Target, a DUF1963 domain-containing protein from Bradyrhizobium (the sequence may be one domain of it): MTPLMERLLERLQTGWRPKADEIDMRFPQRAMARWEFWPSRHASRPHMLIAGWPVDDDGAWPQFTEQVLWIDEDLEWALCEDGFWWL
Starting binder, a nanobody of 118 residues: QVQLVETGGGLVQPGGSLKLSCAASGSISSFRNMGWYRQAPGKQRELVATMYSSGSTYSEDSVKGRFTISRDNAKNTVYLQMNSLKPEDTAVYYCNALSRERPLRSYWGQGTQVTVSS

Predicted complex (target, then binder):
């Protein structure tokens, strides 16, 4: 994660609930065309991933995000350890 | 559907400048973002710069300070001003727009060739 994404997470944890156009987007972003939440079965560190196909990905197998750190209340985006994802 | 048309590519010497244009068939405010990608022969397509509906921008480190993305909402057009061009900037440049509607979808232009050669 970049410093801007870390600051975004910190502000969210304090109760800030921005609309997407209020977020400082000076970091790389990716997008999932089709996706679902994917619970990790790691017993010692349960967490959530997002599984799906990034936009323009024609591959036979879904891709996985790293651990989900924050999910937008309207499910328009997620912040994961590997970065920001539009949903 | 949405159409994106790039113009402004061409042949230029190292150190030169070009300005690319991407005209959309509909209102560009209806997209989540619009931007520019490039693909050199034998390489993967890579993001160059993007502009979000808010007006915020992101540019790759390799072009930061040299390339500037901008828009004209009245003309539904996004621009890429490319300065201090280098041979490694040689590629086909593609305009891209990301929809707001789900499932998310990209729209791509046909591409415009930029060649930087002495």
């Amino acid at each position: 994660m970049t410093p801007l994404m870390e600051r975004l997470l910190e502000r969210l944890q304090t109760g800030w609930r921005p609309k997407a156009d209020e977020i400082d987007m000076r970091f790389p972003q990716r997008a999932m065309a089709r996706w679902e939440f994917w619970p990790s079965r790691h017993a010692s560190r349960p967490h959530m991933l997002i599984a799906g196909w990034p936009v323009d990905d024609d591959g036979a197998w879904p891709q996985f995000t790293e651990q989900v750190l924050w999910i937008d209340e309207d499910l328009e985006w997620a912040l994961c350890e590997d970065g920001f994802w539009w949903l | 559907q949405v159409q994106l048309v790039e113009t402004g590519g061409g042949l230029v010497q190292p150190g030169g400048s070009l300005k690319l244009s991407c005209a959309a068939s509909g209102s560009i405010s209806s997209f989540r973002n619009m931007g520019w990608y490039r693909q050199a022969p034998g390489k993967q397509r890579e993001l160059v710069a993007t502009m979000y509906s808010s007006g915020s921008t992101y540019s790759e480190d390799s072009v930061k300070g040299r390339f500037t993305i901008s828009r004209d909402n009245a003309k539904n057009t996004v621009y890429l001003q490319m300065n201090s061009l280098k041979p490694e900037d040689t590629a086909v440049y593609y305009c891209n727009a990301l929809s707001r509607e789900r499932p998310l979808r990209s729209y791509w232009g046909q591409g415009t060739q930029v060649t930087v050669s002495s």

Residues are numbered sequentially along each chain as shown, not by an antibody scheme. The nanobody sits against a mixed patch of the target: helix residues around Asp21, a loop carrying Met25 and Gln29, strand residues Ala31 to Trp35 and Trp86, and loop residues Val55, Asp56, Leu75 and Leu87. In the starting model, the binder's CDR1 places Arg32 against the target's Trp86. Its CDR2 sets Tyr52 on Met25 and Gln29, Ser54 on Asp21, and Tyr58 on Arg26, Phe27 and Pro28. Its CDR3 brings Leu98 and Leu104 to nonpolar surface that includes Trp86, while Arg102 hydrogen-bonds to the backbone of Leu75 and Leu87. Ser106 and the framework's Trp108 both hydrogen-bond to Asp56.

Structures and binding effects alike are model predictions here, and experiments might show something different. Each round alters the incumbent, the best design so far, and a change is kept only if the result is predicted to bind better.

The first round combines Y52A in CDR2 with L98G in CDR3. Together they are expected to reduce affinity greatly, so the start remains the incumbent. Tyr52 had packed on the target's Met25 and Gln29 and hydrogen-bonded to Gln29; Leu98 had covered Ala31, Val55 and Trp86. The model gives no reliable pose for the variant. Losing two large side chains probably strips away contact surface, but the shares of blame cannot be separated.

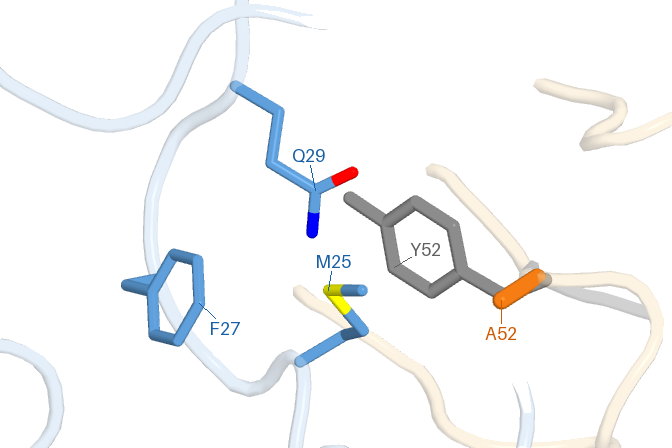
Y52A laid onto the earlier design's pose, with the old side chain in gray, the new one in orange and the target's Met25, Phe27 and Gln29 in blue. In every panel, a dashed line is a polar contact in that particular model; the text goes by what most predictions agree on, which may be fewer bonds.

The next round pairs N33I in CDR1 with S53G in CDR2. This pair is expected to enhance affinity greatly and becomes the incumbent. Asn33 made only slight contact with the target's Gln29 and Trp86, whereas Ile33 packs against both. Residue 53 has no steady target contact in either form. Nearby, Tyr52 gains a hydrogen bond to the backbone of Ile23, and Ser54 gains one to Asp21. A nonpolar side chain plausibly suits this spot better than an amide, though glycine's share is unknown.

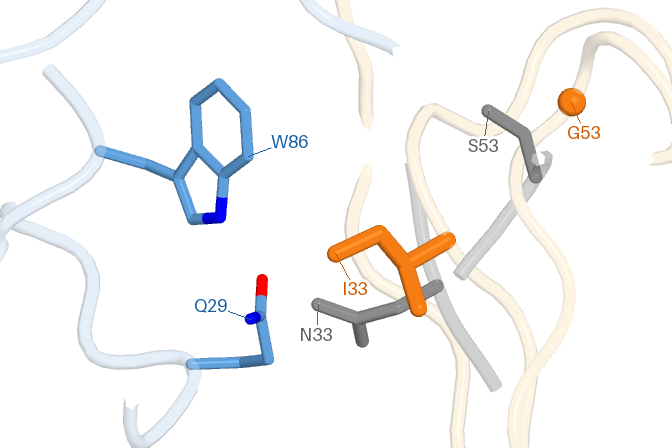
N33I and S53G, with the target's Gln29 and Trp86.

S99T and R105K, both in CDR3, come next. The two mutations are expected to enhance affinity, a plain gain, and they join the incumbent. The contacts do not say why: residue 99 has no steady contact before or after, and residue 105 grazes the target's Val55 as either arginine or lysine. Positive charge is kept at 105.

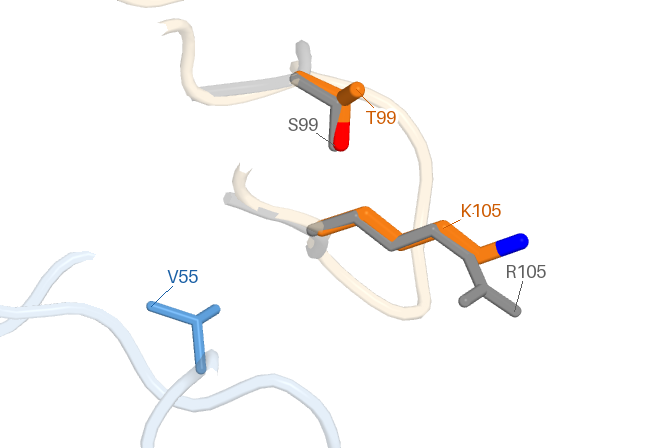
S99T and R105K, with the target's Val55.

I33R in CDR1 now joins L104P in CDR3. A large loss of affinity is expected, and the incumbent stays. In it, Ile33 packs on the target's Met25 and Gln29, while Leu104 packs on Trp86 and Leu87 and shares a backbone-to-backbone hydrogen bond with Ala33. The variant has no dependable pose. Proline has no backbone N–H to offer and arginine brings charge to a nonpolar contact, so either could plausibly hurt.

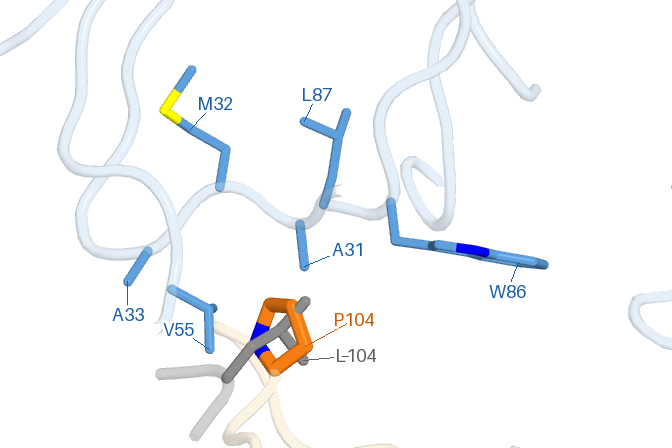
L104P, with the target's Ala31, Met32, Ala33, Val55, Trp86 and Leu87.

L104T is then tried alone. By itself it is expected to reduce affinity greatly, and it is dropped. No confident placement is available to show which contacts survive. Threonine is smaller and more polar than leucine, so it probably covers the target's Trp86 and Leu87 less well.

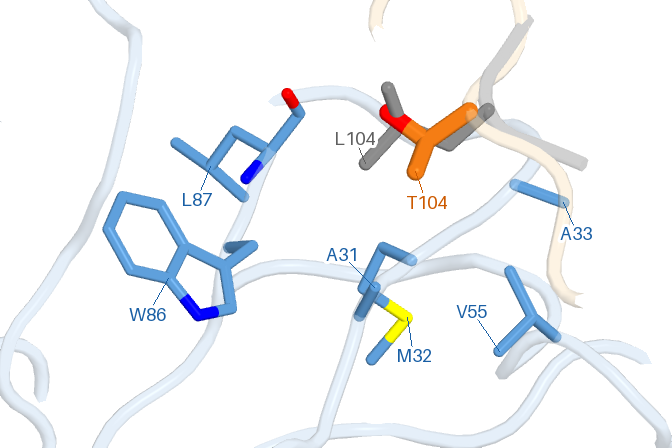
L104T, with the target's Ala31, Met32, Ala33, Val55, Trp86 and Leu87.

The same position changes again in L104S plus K105M. This combination, too, is expected to reduce affinity by a large margin, leaving the incumbent in place. The modelled pose is again too uncertain to read. Serine's short polar side chain offers little to replace leucine's packing, a likely cause, but the loss of positive charge at 105, beside the target's Val55, is not tested separately.

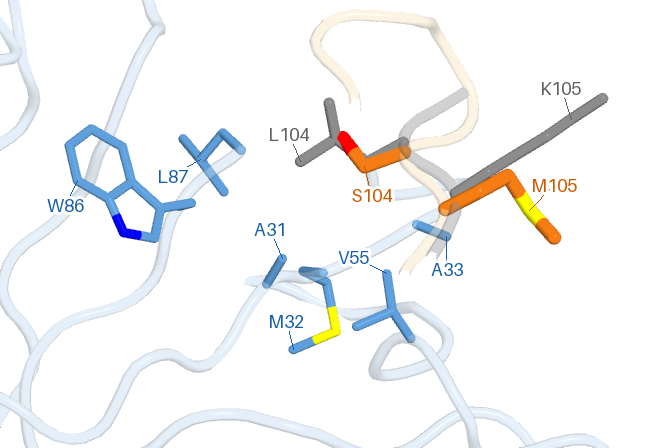
L104S and K105M, with the target's Ala31, Met32, Ala33, Val55, Trp86 and Leu87.

Y58F in CDR2 and R102I in CDR3 make up the following round. Affinity is expected to fall greatly, and neither mutation is kept. Tyr58 packs on the target's Met25 and Arg26, and Arg102 hydrogen-bonds to the backbone of Leu75. The variant's pose is not trustworthy. Isoleucine cannot make arginine's side-chain hydrogen bond, which may matter; phenylalanine keeps the ring but loses the hydroxyl, with an effect that remains unresolved.

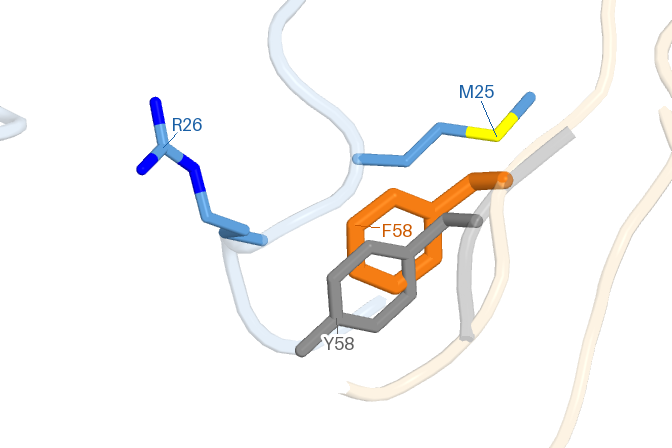
Y58F, with the target's Met25 and Arg26.

I33L, a single mutation in CDR1, swaps one nonpolar side chain for another of equal size. Even so, it is expected to reduce affinity greatly, and Ile33 stays. Leu33 still packs on the target's Met25 but trades Gln29 for Trp86. Around it, Tyr52 leaves Trp86 for Ala20, Ser54 no longer packs on Asp21, and Tyr58 loses Arg26. Shape, rather than polarity, seems to matter here.

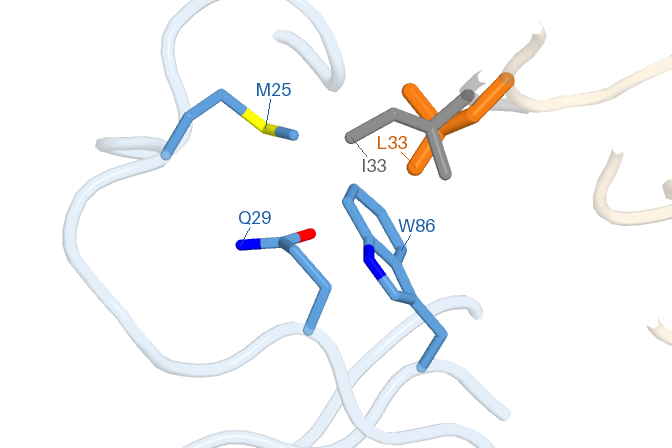
I33L, with the target's Met25, Gln29 and Trp86.

Y58R tests CDR2's Tyr58 alone. The mutation is expected to reduce affinity greatly, so tyrosine is retained. Where Tyr58 packs on the target's Met25 and Arg26, Arg58 only skims Arg26 and Phe27. Tyr52 also loses its hydrogen bond to the backbone of Ile23. Placing a positive charge near the target's own arginine is a plausible reason for the drop.

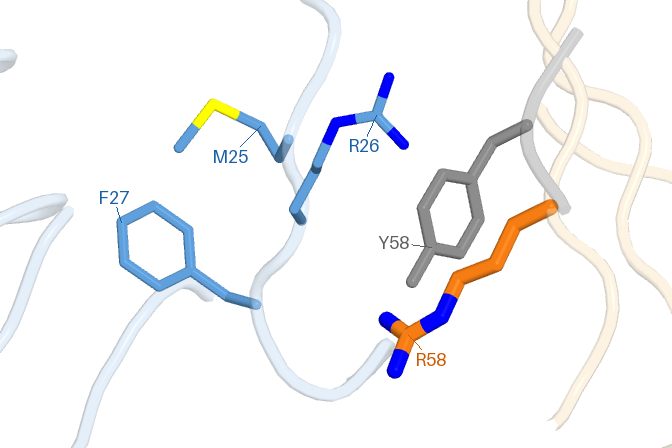
Y58R, with the target's Met25, Arg26 and Phe27.

I33K returns to CDR1. It is expected to reduce affinity, again by a lot, and the incumbent stands. Lys33 makes only light contact with the target's Gln29 and Trp86, in place of isoleucine's packing on Met25 and Gln29. Tyr52 loses both its packing on Trp86 and its bond to the backbone of Ile23, although Pro103 gains contact with Ala33. A charged side chain probably fits poorly where a nonpolar one had packed.

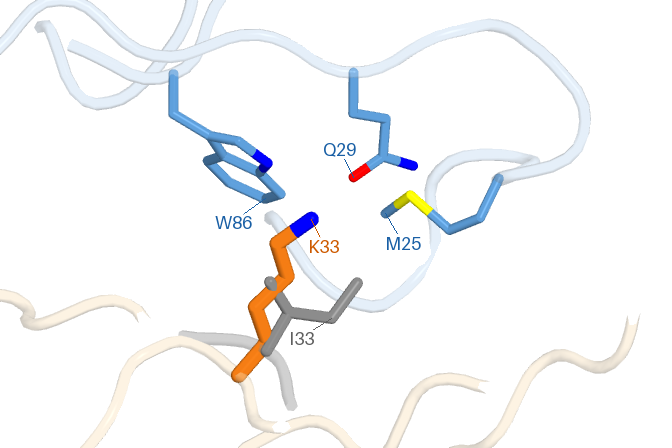
I33K, with the target's Met25, Gln29 and Trp86.

S106F is a lone change late in CDR3. A large reduction in affinity is expected, and it is rejected. Ser106 packs on the target's Val55 and hydrogen-bonds to Asp56. Phenylalanine cannot make that side-chain bond and is far bulkier, so it may not fit, but without a confident pose the cause stays open.

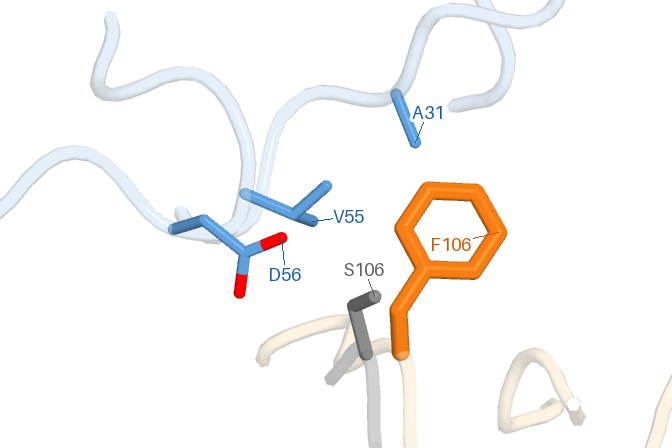
S106F, with the target's Ala31, Val55 and Asp56.

S56N and Y58Q, both in CDR2, are tried together. The pair is expected to reduce affinity greatly and goes no further. Asn56 gains a hydrogen bond to the target's Asp24, where Ser56 had only brushed Asp21 and Met25. Gln58, however, keeps Arg26 and loses Met25, while Ser54 stops packing on Asp21. Losing tyrosine's aromatic ring may outweigh the new bond, though the two mutations are not separated.

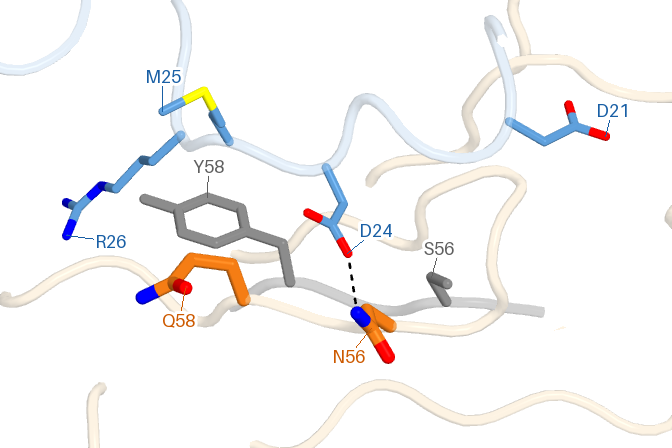
S56N and Y58Q, with the target's Asp21, Asp24, Met25 and Arg26.

R32S in CDR1 accompanies Y58D in CDR2. Affinity is expected to drop greatly, and the incumbent is unchanged. Arg32 forms a salt bridge with the target's Glu76 and packs on Trp86; Tyr58 packs on Met25 and Arg26. No reliable pose emerges for the variant. Serine cannot form the salt bridge, a likely cost, but the share due to aspartate at 58 is unknown.

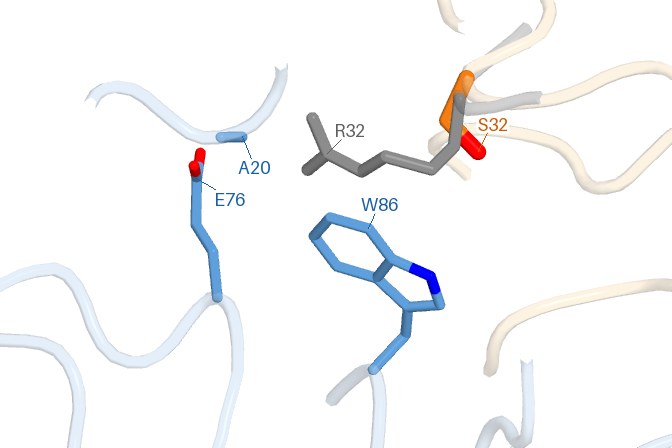
R32S laid onto the earlier design's pose, with the target's Ala20, Glu76 and Trp86.

T50S is a small trim at the start of CDR2. It is expected to enhance affinity, a plain improvement, and becomes part of the incumbent. Both threonine and serine touch the target's Met25 only lightly, and no other contact is seen to change. The contacts therefore leave the gain unexplained.

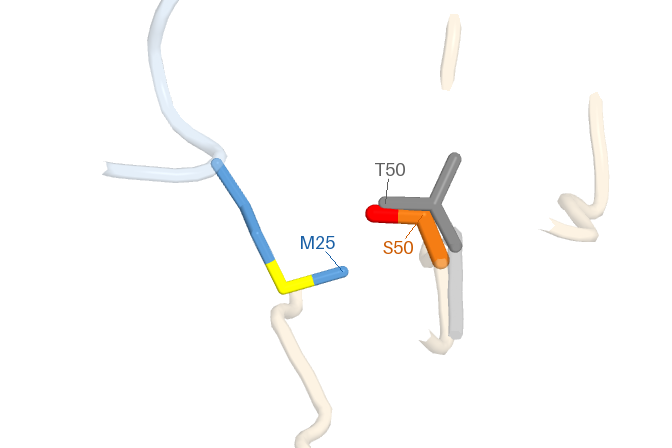
T50S, with the target's Met25.

S56W in CDR2 is combined with L104Q in CDR3. The double mutant is expected to reduce affinity greatly and is set aside. On paper it gains contacts: Trp56 packs on the target's Asp21, and Gln104 still packs on Trp86 and Leu87 while its side chain hydrogen-bonds to the backbone of Met32, Trp86 and Leu87. The backbone-to-backbone bond with Ala33 is gone, however. Burying a polar amide against nonpolar surface may cost more than those bonds return, but tryptophan could also be at fault.

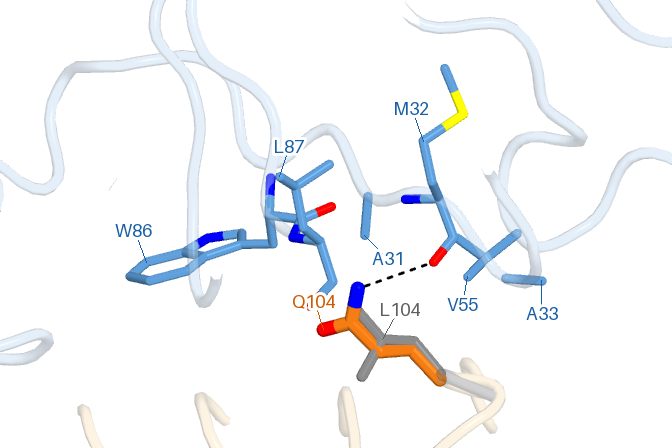
L104Q, with the target's Ala31, Met32, Ala33, Val55, Trp86 and Leu87.

M51L and Y52K change neighbors in CDR2. Together they are expected to reduce affinity greatly, so both originals remain. Lys52 hydrogen-bonds to the backbone of the target's Asp21 and Ile23 and still packs on Met25, but it gives up tyrosine's packing on Trp86. Arg100 gains a salt bridge with Asp21, yet Ser54 loses its hydrogen bond there. The missing aromatic contact is a plausible cause; Leu51, which loses only a slight touch on Met25, is not ruled out.

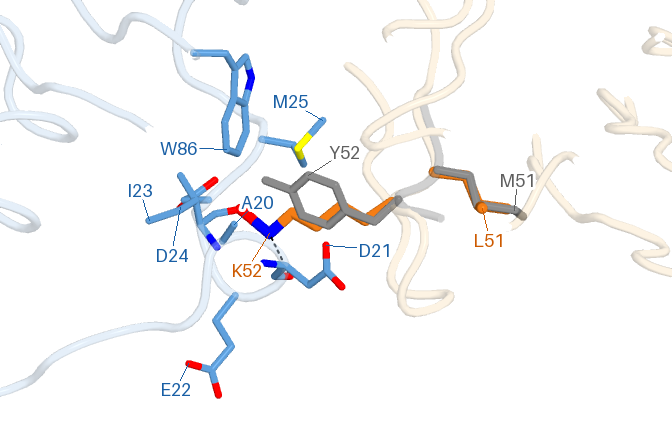
M51L and Y52K, with the target's Ala20, Asp21, Glu22, Ile23, Asp24, Met25 and Trp86.

S56D in CDR2 and P103D in CDR3 each introduce a negative charge. The pair is expected to reduce affinity greatly, and the incumbent holds. Asp56 grazes the target's Asp21 and Met25 much as serine did, so repulsion from Asp21 is possible. Asp103 loses proline's light touch on Ala33 and Arg34, and both Arg102's bond to the backbone of Leu75 and Leu104's to Ala33 disappear. Which mutation does the damage is unclear.

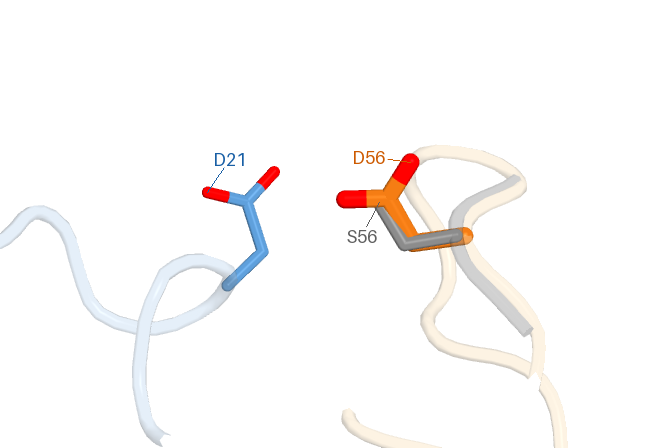
S56D, with the target's Asp21.

I33R in CDR1 is paired with K105R in CDR3. A large fall in affinity is expected, and neither is adopted. Arg33 merely grazes the target's Gln29, having lost isoleucine's packing on Met25. Residue 105 touches Val55 lightly either way, while Leu104 loses its backbone bond with Ala33. The charge at 33 is the likelier problem, though K105R is not tested alone.

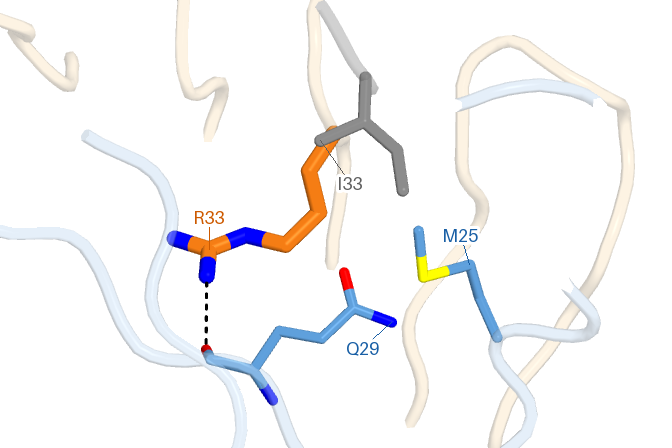
I33R, with the target's Met25 and Gln29.

R32E in CDR1 is joined by L104F in CDR3. The pair is expected to reduce affinity greatly, and the incumbent is kept. Glutamate reverses the charge that had paired with the target's Glu76, so repulsion is a reasonable inference. Phenylalanine is nonpolar but bulkier than the leucine on Trp86 and Leu87. With no confident pose, their effects cannot be told apart.

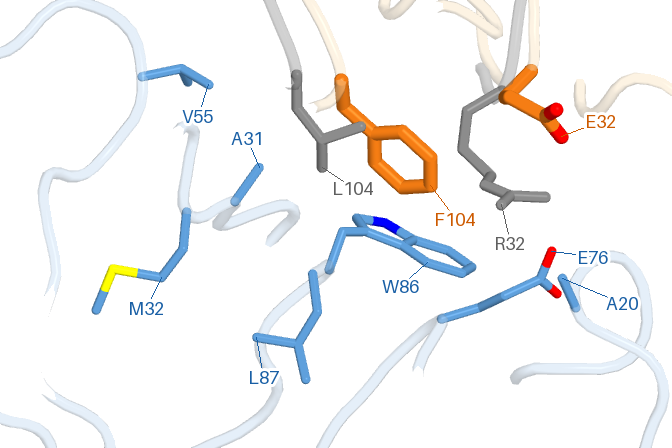
R32E and L104F laid onto the earlier design's pose, with the target's Ala20, Ala31, Met32, Val55, Glu76, Trp86 and Leu87.

The overall best is therefore the design with N33I, T50S, S53G, S99T and R105K, which is predicted to bind far better than the start: QVQLVETGGGLVQPGGSLKLSCAASGSISSFRIMGWYRQAPGKQRELVASMYGSGSTYSEDSVKGRFTISRDNAKNTVYLQMNSLKPEDTAVYYCNALTRERPLKSYWGQGTQVTVSS

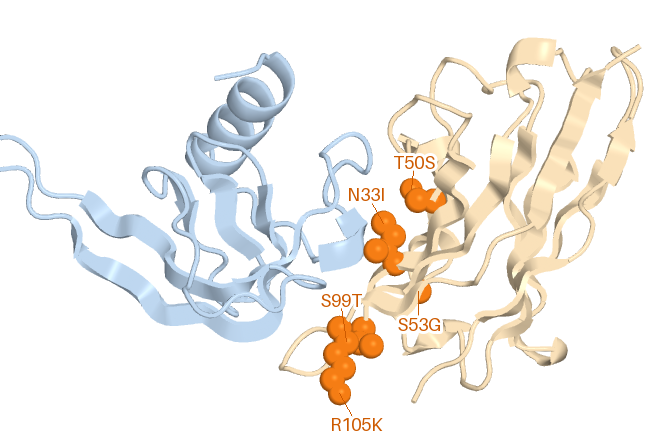
The whole final complex, with the target in pale blue, the binder in pale orange and the side chains that differ from the start as orange spheres.

The predictions favor a binder that joins nonpolar packing to a few well-placed polar contacts. At 33, facing Met25 and Gln29, they favor isoleucine: leucine and lysine both fail alone, and arginine fails in two combinations. At 104, leucine suits Trp86 and Leu87. Threonine fails alone, and proline, serine, glutamine and phenylalanine fail in company. Tyrosine is the best choice tried at 52 and 58, although only Y58R is tested by itself. Position 106 favors a small serine over phenylalanine.

Arg32, opposite Glu76, and Arg102, near the backbone of Leu75, look worth keeping, but they are changed only alongside other residues. The same doubt covers Leu98 and every substitution at 56. Serine at 50 is favored on its own evidence, while the benefits of Gly53, Thr99 and Lys105 come from paired changes. Above all, the predictions advise against putting charge at 33 or disturbing Leu104, and they warn that extra hydrogen bonds need not make up for lost packing.